The target is a YdhG-like domain-containing protein from Actinomycetota, possibly a single domain of it: MQAYIAAMPDWKSGVGRRLDALIERTVPGVRKAVKWNSPLYGGEGEGWFLGIHCFKRYVKLAFFRGTSLDPMPPGESRSNDTRYFHIHEGDDLDERQLADWVRQASQLPGERM

The starting binder is a nanobody: QVQLVESGGGLVQAGGSLRLSCAASGRTFSIEIMGWFRQAPGKEREFVAAIDWDDGSTYYADSVKGRFTISRDNAKNTVYLQMNSLKPEDTAVYYCAANRDFLGFFRVNGILYWGQGTQVTVSS

Modelled complex:
Amino acid sequence: MQAYIAAMPDWKSGVGRRLDALIERTVPGVRKAVKWNSPLYGGEGEGWFLGIHCFKRYVKLAFFRGTSLDPMPPGESRSNDTRYFHIHEGDDLDERQLADWVRQASQLPGERM
Amino acid sequence: QVQLVESGGGLVQAGGSLRLSCAASGRTFSIEIMGWFRQAPGKEREFVAAIDWDDGSTYYADSVKGRFTISRDNAKNTVYLQMNSLKPEDTAVYYCAANRDFLGFFRVNGILYWGQGTQVTVSS
Repeated sequence: MQAYIAAMPDWKSGVGRRLDALIERTVPGVRKAVKWNSPLYGGEGEGWFLGIHCFKRYVKLAFFRGTSLDPMPPGESRSNDTRYFHIHEGDDLDERQLADWVRQASQLPGERM
Repeated sequence: QVQLVESGGGLVQAGGSLRLSCAASGRTFSIEIMGWFRQAPGKEREFVAAIDWDDGSTYYADSVKGRFTISRDNAKNTVYLQMNSLKPEDTAVYYCAANRDFLGFFRVNGILYWGQGTQVTVSS
């Protein structure tokens, strides 16, 4: 995890560090893995509640049980319960909202991958 | 909708090679990932290879690393699977797959679009 975050290009490494710290303090003992060039975060059990993928222009957060979150993250998936949140360079991160989504997501059944 | 059409399957002797093709058509502009799964008789469908449509990064199942190469032709919306050093255990129906959600490609039942499949048979 940490080596991956350090190697994230440009401004994305800084976002990765902030997100990792926020997730860790919100969900003590959170499980972490890097699969398919994507950080994954899981609660207890064998599932993942959050994935992070870097694109050229943004960092995409995938909440796999996103339709069960309140408020629902704005990025739609047409085919499943996943909801997305996009972070662009220079965005002011609403860490309170992000932490609330992470807390809720960590309490839901994980997504097998 | 997106349609996927595979070609290039067939019968080949162990140690041989085949090249599979998959052409995507329809509403393809939002595809984030394409790749291949395979299903042997009596087994569950398993991941083989994928290519990130944004940056061209490739992903392989351990059982095919070093033998299979996935590539793409963006102008034709086509993905290829070059299969070298084929073994009898590679015998399966090979399915092209695509998703508008990168991580959804790797979820159980997360694939949005499937091709019809092409048979690959490797004889000893």

Numbering runs sequentially along each chain. The site spans target strands bearing S38, L40, H53, K60 and Y84, and loops bearing W36, F55, K56, F64, R78 and E111 through M113. All structures and binding outcomes here are computed, not measured. Each design modifies the running best, and its substitutions carry forward only if it takes over that role.

How do R100D and R107V, both in CDR3, affect the starting binder? R100 lies near target R78. R107 rests against target F64, E111 and M113, forms a salt bridge with E111, hydrogen-bonds to T82 and lies near R65.

Result: The design probably outperforms the start and becomes the running best. D100 forms a salt bridge with target R78, while V107 keeps the arginine's packing without its polar bonds. Relief of repulsion between positive charges may help at either position.

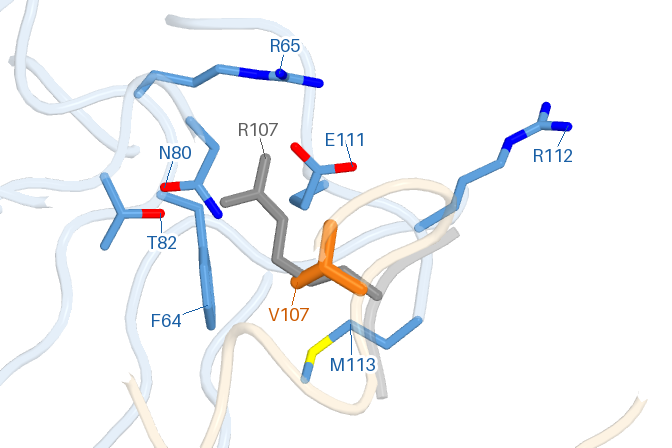
R107V is shown near target F64, R65, E111 and M113, with the old side chain gray, the new one orange and target residues blue. The close-ups each come from a single predicted structure, whose polar contacts are dashed; the text counts only contacts that most of the models share.

Do D52L and W53L in CDR2, with F102W and I111Q in CDR3, leave binding unchanged? D52 hydrogen-bonds to target H53, and F102 lies against target W36 and H53. Binder W53 and I111 have no lasting contact.

Result: No, predicted binding goes up, and all four carry forward. L52 meets target F55, W102 adds a hydrogen bond to the backbone of target W36, and Q111 makes a backbone hydrogen bond with target R78. L53 stays unengaged. Any of the new contacts could contribute.

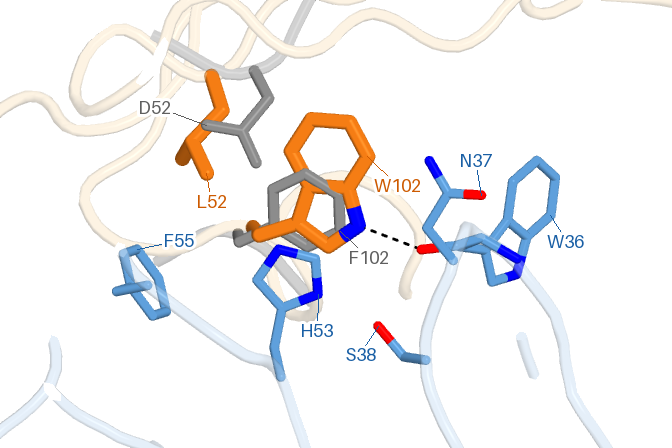
F102W and D52L are shown with target W36, H53 and F55.

Are D100G and N109D in CDR3 expected to increase affinity? D100 leans on target R78 and hydrogen-bonds to its backbone, while N109 has no regular partner.

Result: No, a large decrease is expected. G100 only grazes target R78, D109 finds no partner, and binder D54 loses its hold on target K56. Glycine may remove an anchor and loosen the loop, though D109 could share the blame.

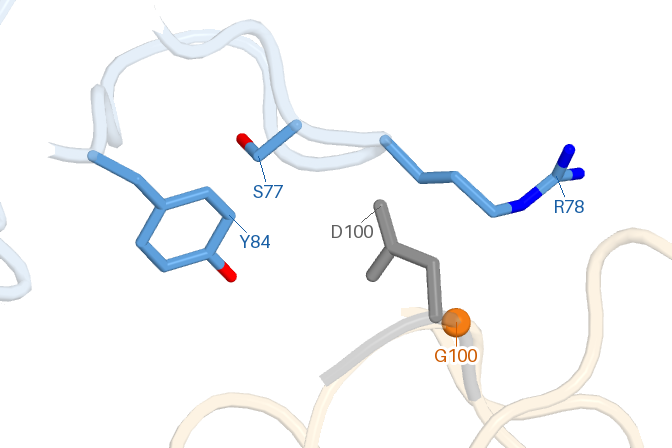
D100G is shown with target S77, R78 and Y84.

W102N and V107D: good idea or bad idea for binding? W102 touches target W36 and H53, and V107 touches target F64 and E111.

Result: Bad idea; predicted binding drops sharply. The binder cannot be placed reliably, so its new contacts are unknown. Plausibly, asparagine is too small to replace the aromatic ring, and aspartate repels target E111.

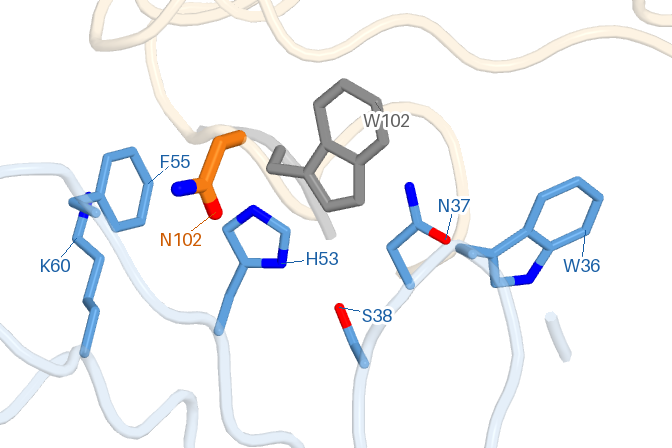
W102N is overlaid on the earlier design's pose, beside target W36 and H53.

How does a design with D101Y and Q111W in CDR3 compare with the running best? D101 forms a salt bridge with target K60 and rests against Y84. Q111 has its backbone hydrogen bond with target R78.

Result: It probably underperforms by a wide margin. No trustworthy arrangement of the complex emerges. Losing a charge pair and adding bulky rings are both possible causes.

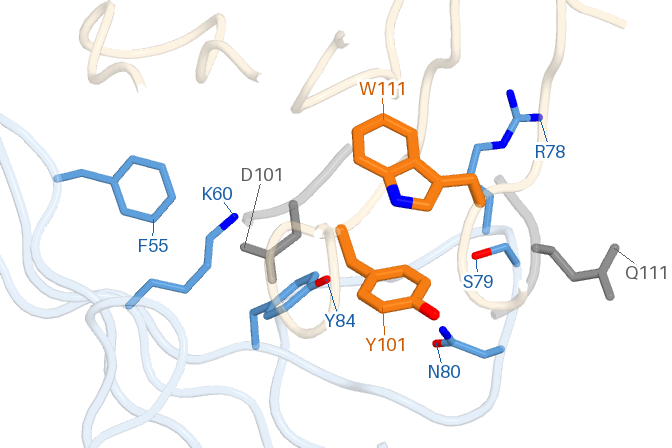
D101Y and Q111W are shown with target K60, R78 and Y84.

Does L52N leave binding unchanged? This CDR2 leucine sits against target F55.

Result: No, predicted binding goes down. N52 hydrogen-bonds to target H53, as the original aspartate does, but gives up F55. Nonpolar contact with that ring seems worth more than a polar bond, which must compete with water.

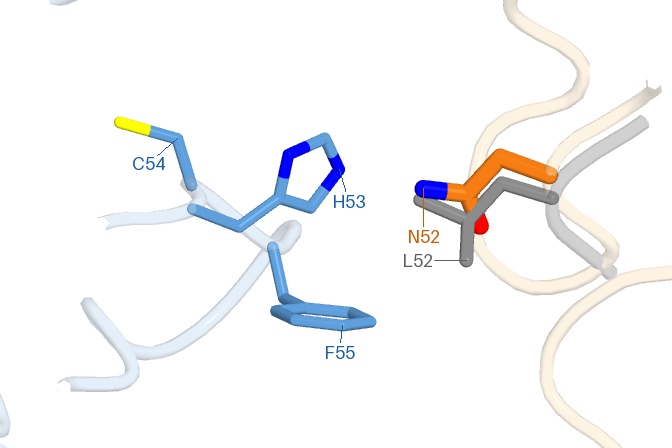
L52N is shown with target H53, C54 and F55.

Is L52P, replacing the same leucine beside target F55, expected to increase affinity?

Result: No, a large decrease is expected. P52 makes no lasting contact with the target. Proline gives up F55 without asparagine's compensating bond, and its rigid ring may also distort CDR2.

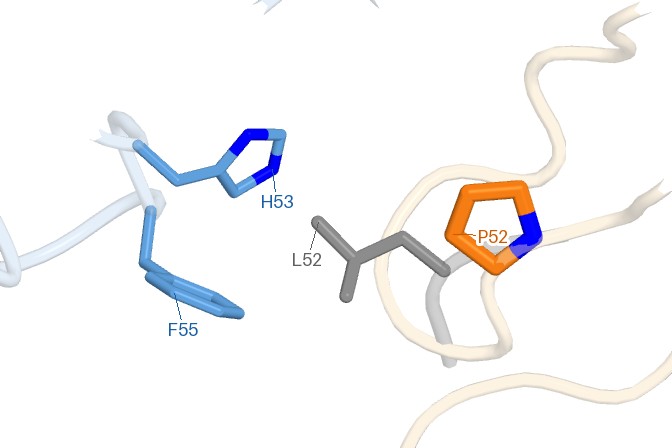
L52P is shown with target H53 and F55.

Are D54V and Y59F in CDR2, with L103Y and F106I in CDR3, a good idea? D54 touches target F55 and K56, bonding to the latter's backbone. Y59 touches target W36 and N37, and F106 also meets W36. L103 nestles among target S38, L40, G51, F64 and M113.

Result: Bad idea; modelled binding falls steeply, and the binder shifts. V54 loses target K56, F59 loses target N37, and I106 touches target W36 and M113. Y103 now lies against target A62, F64 and Y84, suggesting that tyrosine fits the leucine's pocket poorly, although its effect is not isolated.

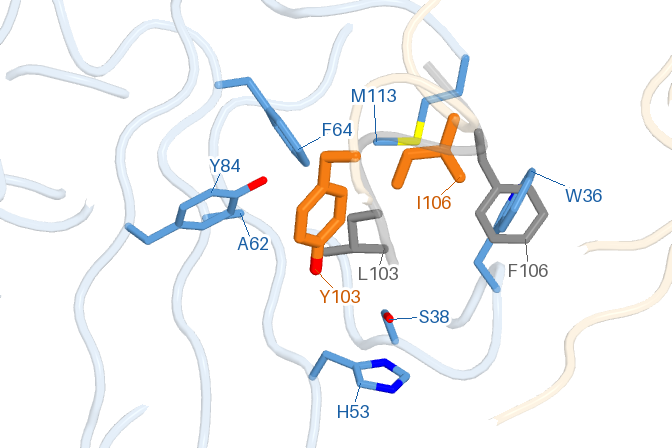
L103Y and F106I are shown with target W36, F64, Y84 and M113.

How do Y59L and N99Y fare against the running best? Y59 contacts target W36 and N37, while N99 in CDR3 only brushes target R78.

Result: The design probably underperforms. L59 keeps target W36 but loses N37, and Y99 merely skims target R78 and S79. Binder D100 also loses its bond to the R78 backbone, so the pair appears to give up useful contacts for little return.

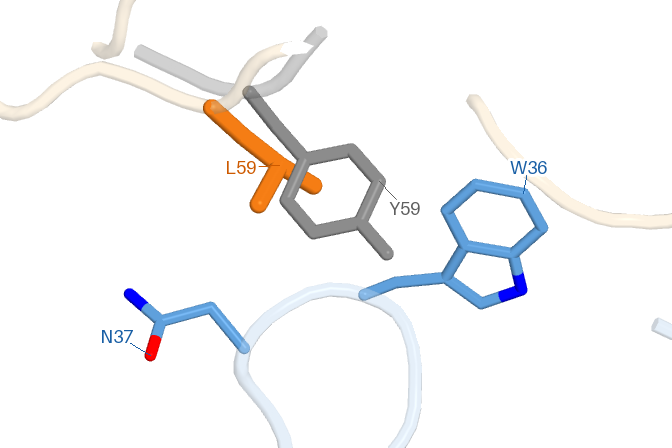
Y59L is shown with target W36 and N37.

Do D54G, L103N, V107I and Y113R leave binding unchanged? D54 holds target F55 and K56, L103 fills its pocket, and V107 touches target F64 and E111. Y113 in CDR3 rests on target R78 and hydrogen-bonds to it.

Result: No, predicted binding goes far down, with no dependable placement of the binder. Possible causes include a polar asparagine in a largely nonpolar pocket and an arginine beside the positive target R78.

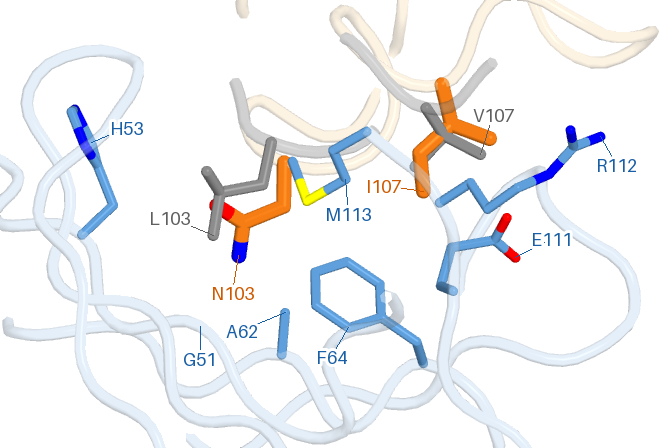
L103N and V107I are overlaid on the earlier design's pose, near target F64, E111 and M113.

Is I33V expected to increase affinity? This CDR1 isoleucine has no persistent contact with the target.

Result: Yes, an increase is expected, and this becomes the running best. V33 also has no steady partner. Binder D54 gains a backbone hydrogen bond with target K56, and D101 gains a bond to target Y84, while some packing on target K60 and F64 is lost. The smaller side chain may let the loops settle differently, but its own contacts do not explain the gain.

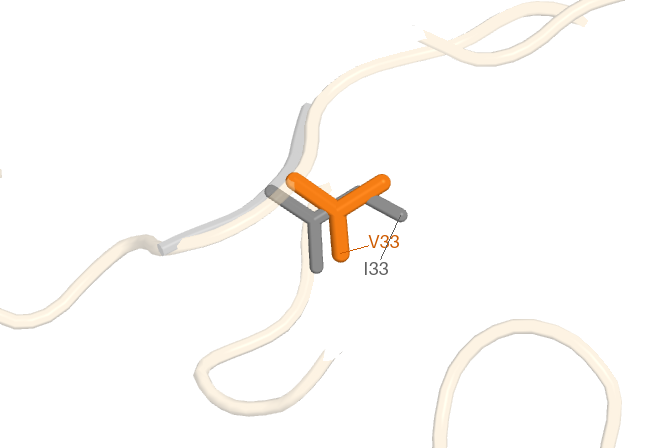
I33V is shown with no target residue close enough to draw.

W102F, F106W, V107I and Q111N, all in CDR3: good idea or bad? W102 touches target W36 and H53, F106 touches target W36, V107 touches target E111, and Q111 bonds with target R78.

Result: Bad idea; computed binding drops greatly. F102 retains only target H53, and N111 loses the bond with target R78. W106 and I107 add bulk without new partners, while binder L103 loses target S38 and L40. Several small misfits probably add up.

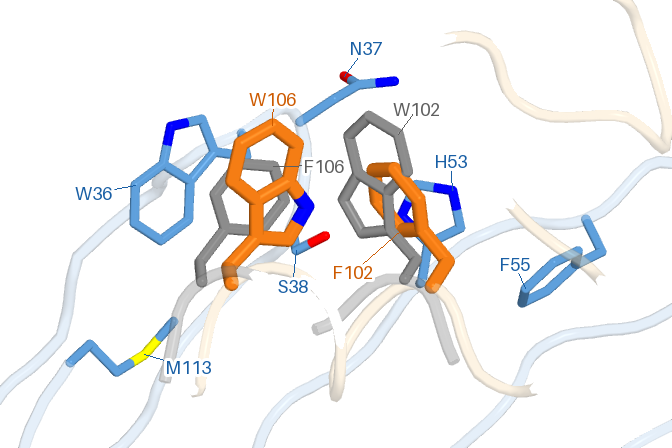
W102F and F106W are shown with target W36, H53 and M113.

How do E32W, D101Y, W102T and Y113D affect the binder? E32 in CDR1 and D101 both form salt bridges with target K60, and touch target F55 and Y84 respectively. W102 engages target W36 and H53, and Y113 lies against target R78.

Result: The design probably falls far short of the running best. W32 keeps target F55, Y101 spreads over target H53, K60, A62 and Y84, and D113 pairs with target R78. However, both bridges to K60 vanish and T102 loses target W36, which likely outweighs the gains.

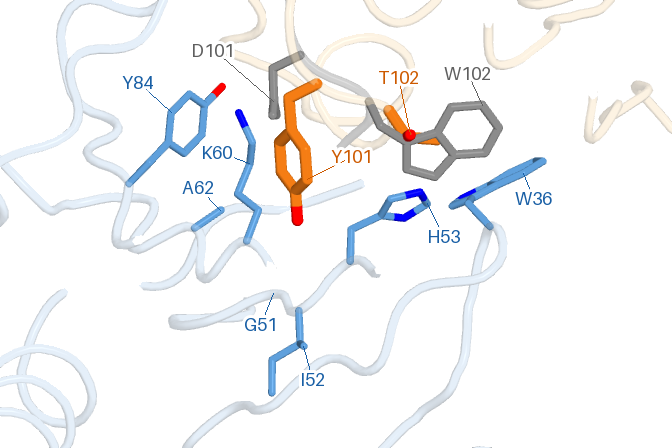
D101Y and W102T are shown with target W36, H53, K60 and Y84.

Is binding unchanged by D54E, D55Y, Y59W and L103T? D54 grips target F55 and K56, its neighbour D55 grazes target C54 and K56, Y59 meets target W36, and L103 occupies its pocket.

Result: No, predicted binding falls heavily, and the binder moves. E54 disengages as Y55 takes over target F55 and K56, and W59 bonds to the backbone of target W36. T103 bonds to target Y84 but keeps only F64 from the pocket. The underfilled pocket and a broken bridge from binder D101 to target K60 may both matter.

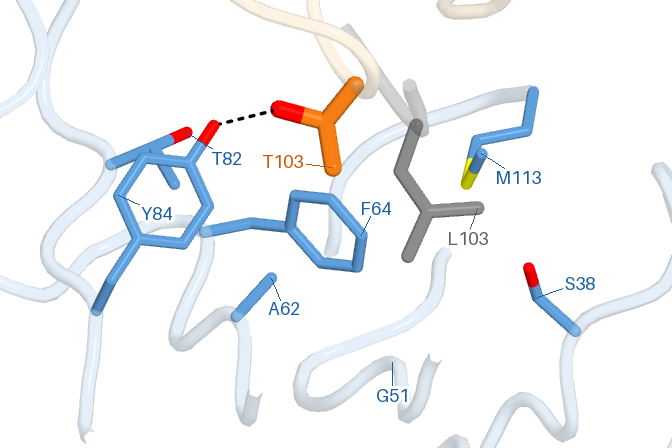
L103T is shown with target S38, F64, Y84 and M113.

Should E32F, D54E, D101L and F106W raise affinity? E32 and D101 pair with target K60, D54 bonds to target K56, and F106 rests on target W36.

Result: No, a large decrease is expected. The complex is too uncertain to read contacts from, but leaving target K60 without either acidic partner is a plausible cause.

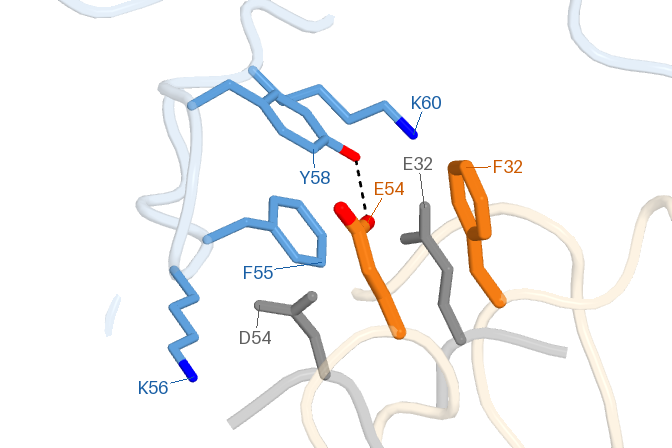
D54E and E32F are shown with target F55, K56 and K60.

Is W102F on its own a good idea? The tryptophan lies against target W36 and H53 and hydrogen-bonds to the W36 backbone.

Result: Bad idea; predicted binding drops. F102 still touches both residues but lacks the ring NH that donates the hydrogen bond. That bond, perhaps along with the larger ring, likely explains tryptophan's advantage.

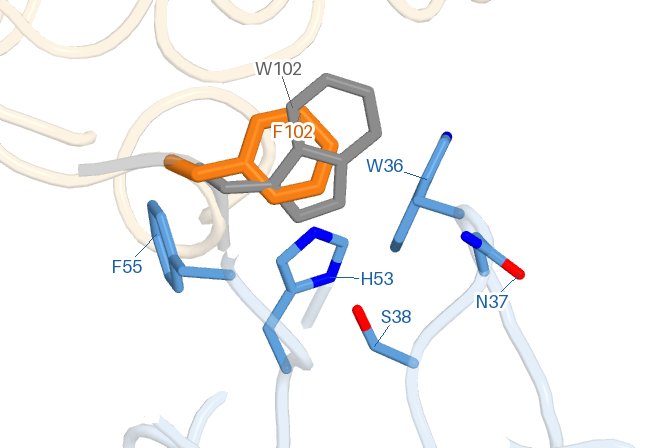
W102F is shown with target W36, N37 and H53.

The overall best design carries I33V, D52L, W53L, R100D, F102W, R107V and I111Q. It has a confidently modelled interface and is predicted to bind far better than the start: QVQLVESGGGLVQAGGSLRLSCAASGRTFSIEVMGWFRQAPGKEREFVAAILLDDGSTYYADSVKGRFTISRDNAKNTVYLQMNSLKPEDTAVYYCAANDDWLGFFVVNGQLYWGQGTQVTVSS

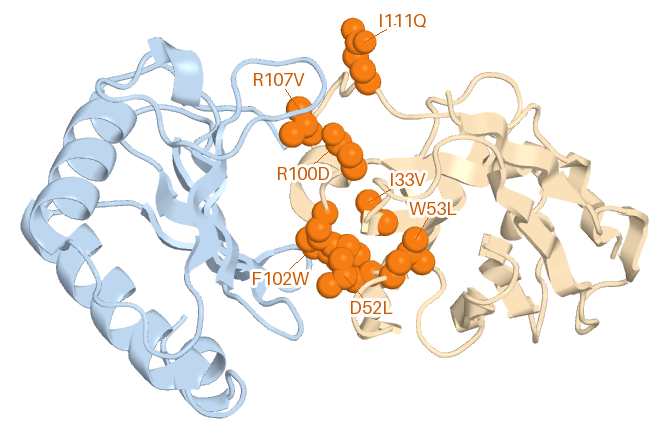
The final complex is shown with the target pale blue, the binder pale orange and the side chains that differ from the start as orange spheres.

The predictions favor a binder that combines nonpolar packing with well-placed acids. Single substitutions support tryptophan at 102 against target W36 and H53, leucine at 52 against target F55, and valine at 33 away from direct contact. Combined substitutions suggest, less firmly, keeping L103 in the pocket by target F64 and M113, E32 and D101 beside target K60, D100 beside target R78, D54 at the backbone of target K56, and Y59 and F106 against target W36.

They argue against asparagine or proline at binder position 52, smaller residues at 102, and polar or bulky ones at 103. They also appear to disfavor positive charges facing target R78, and trading the acids around target K60 for hydrophobic bulk.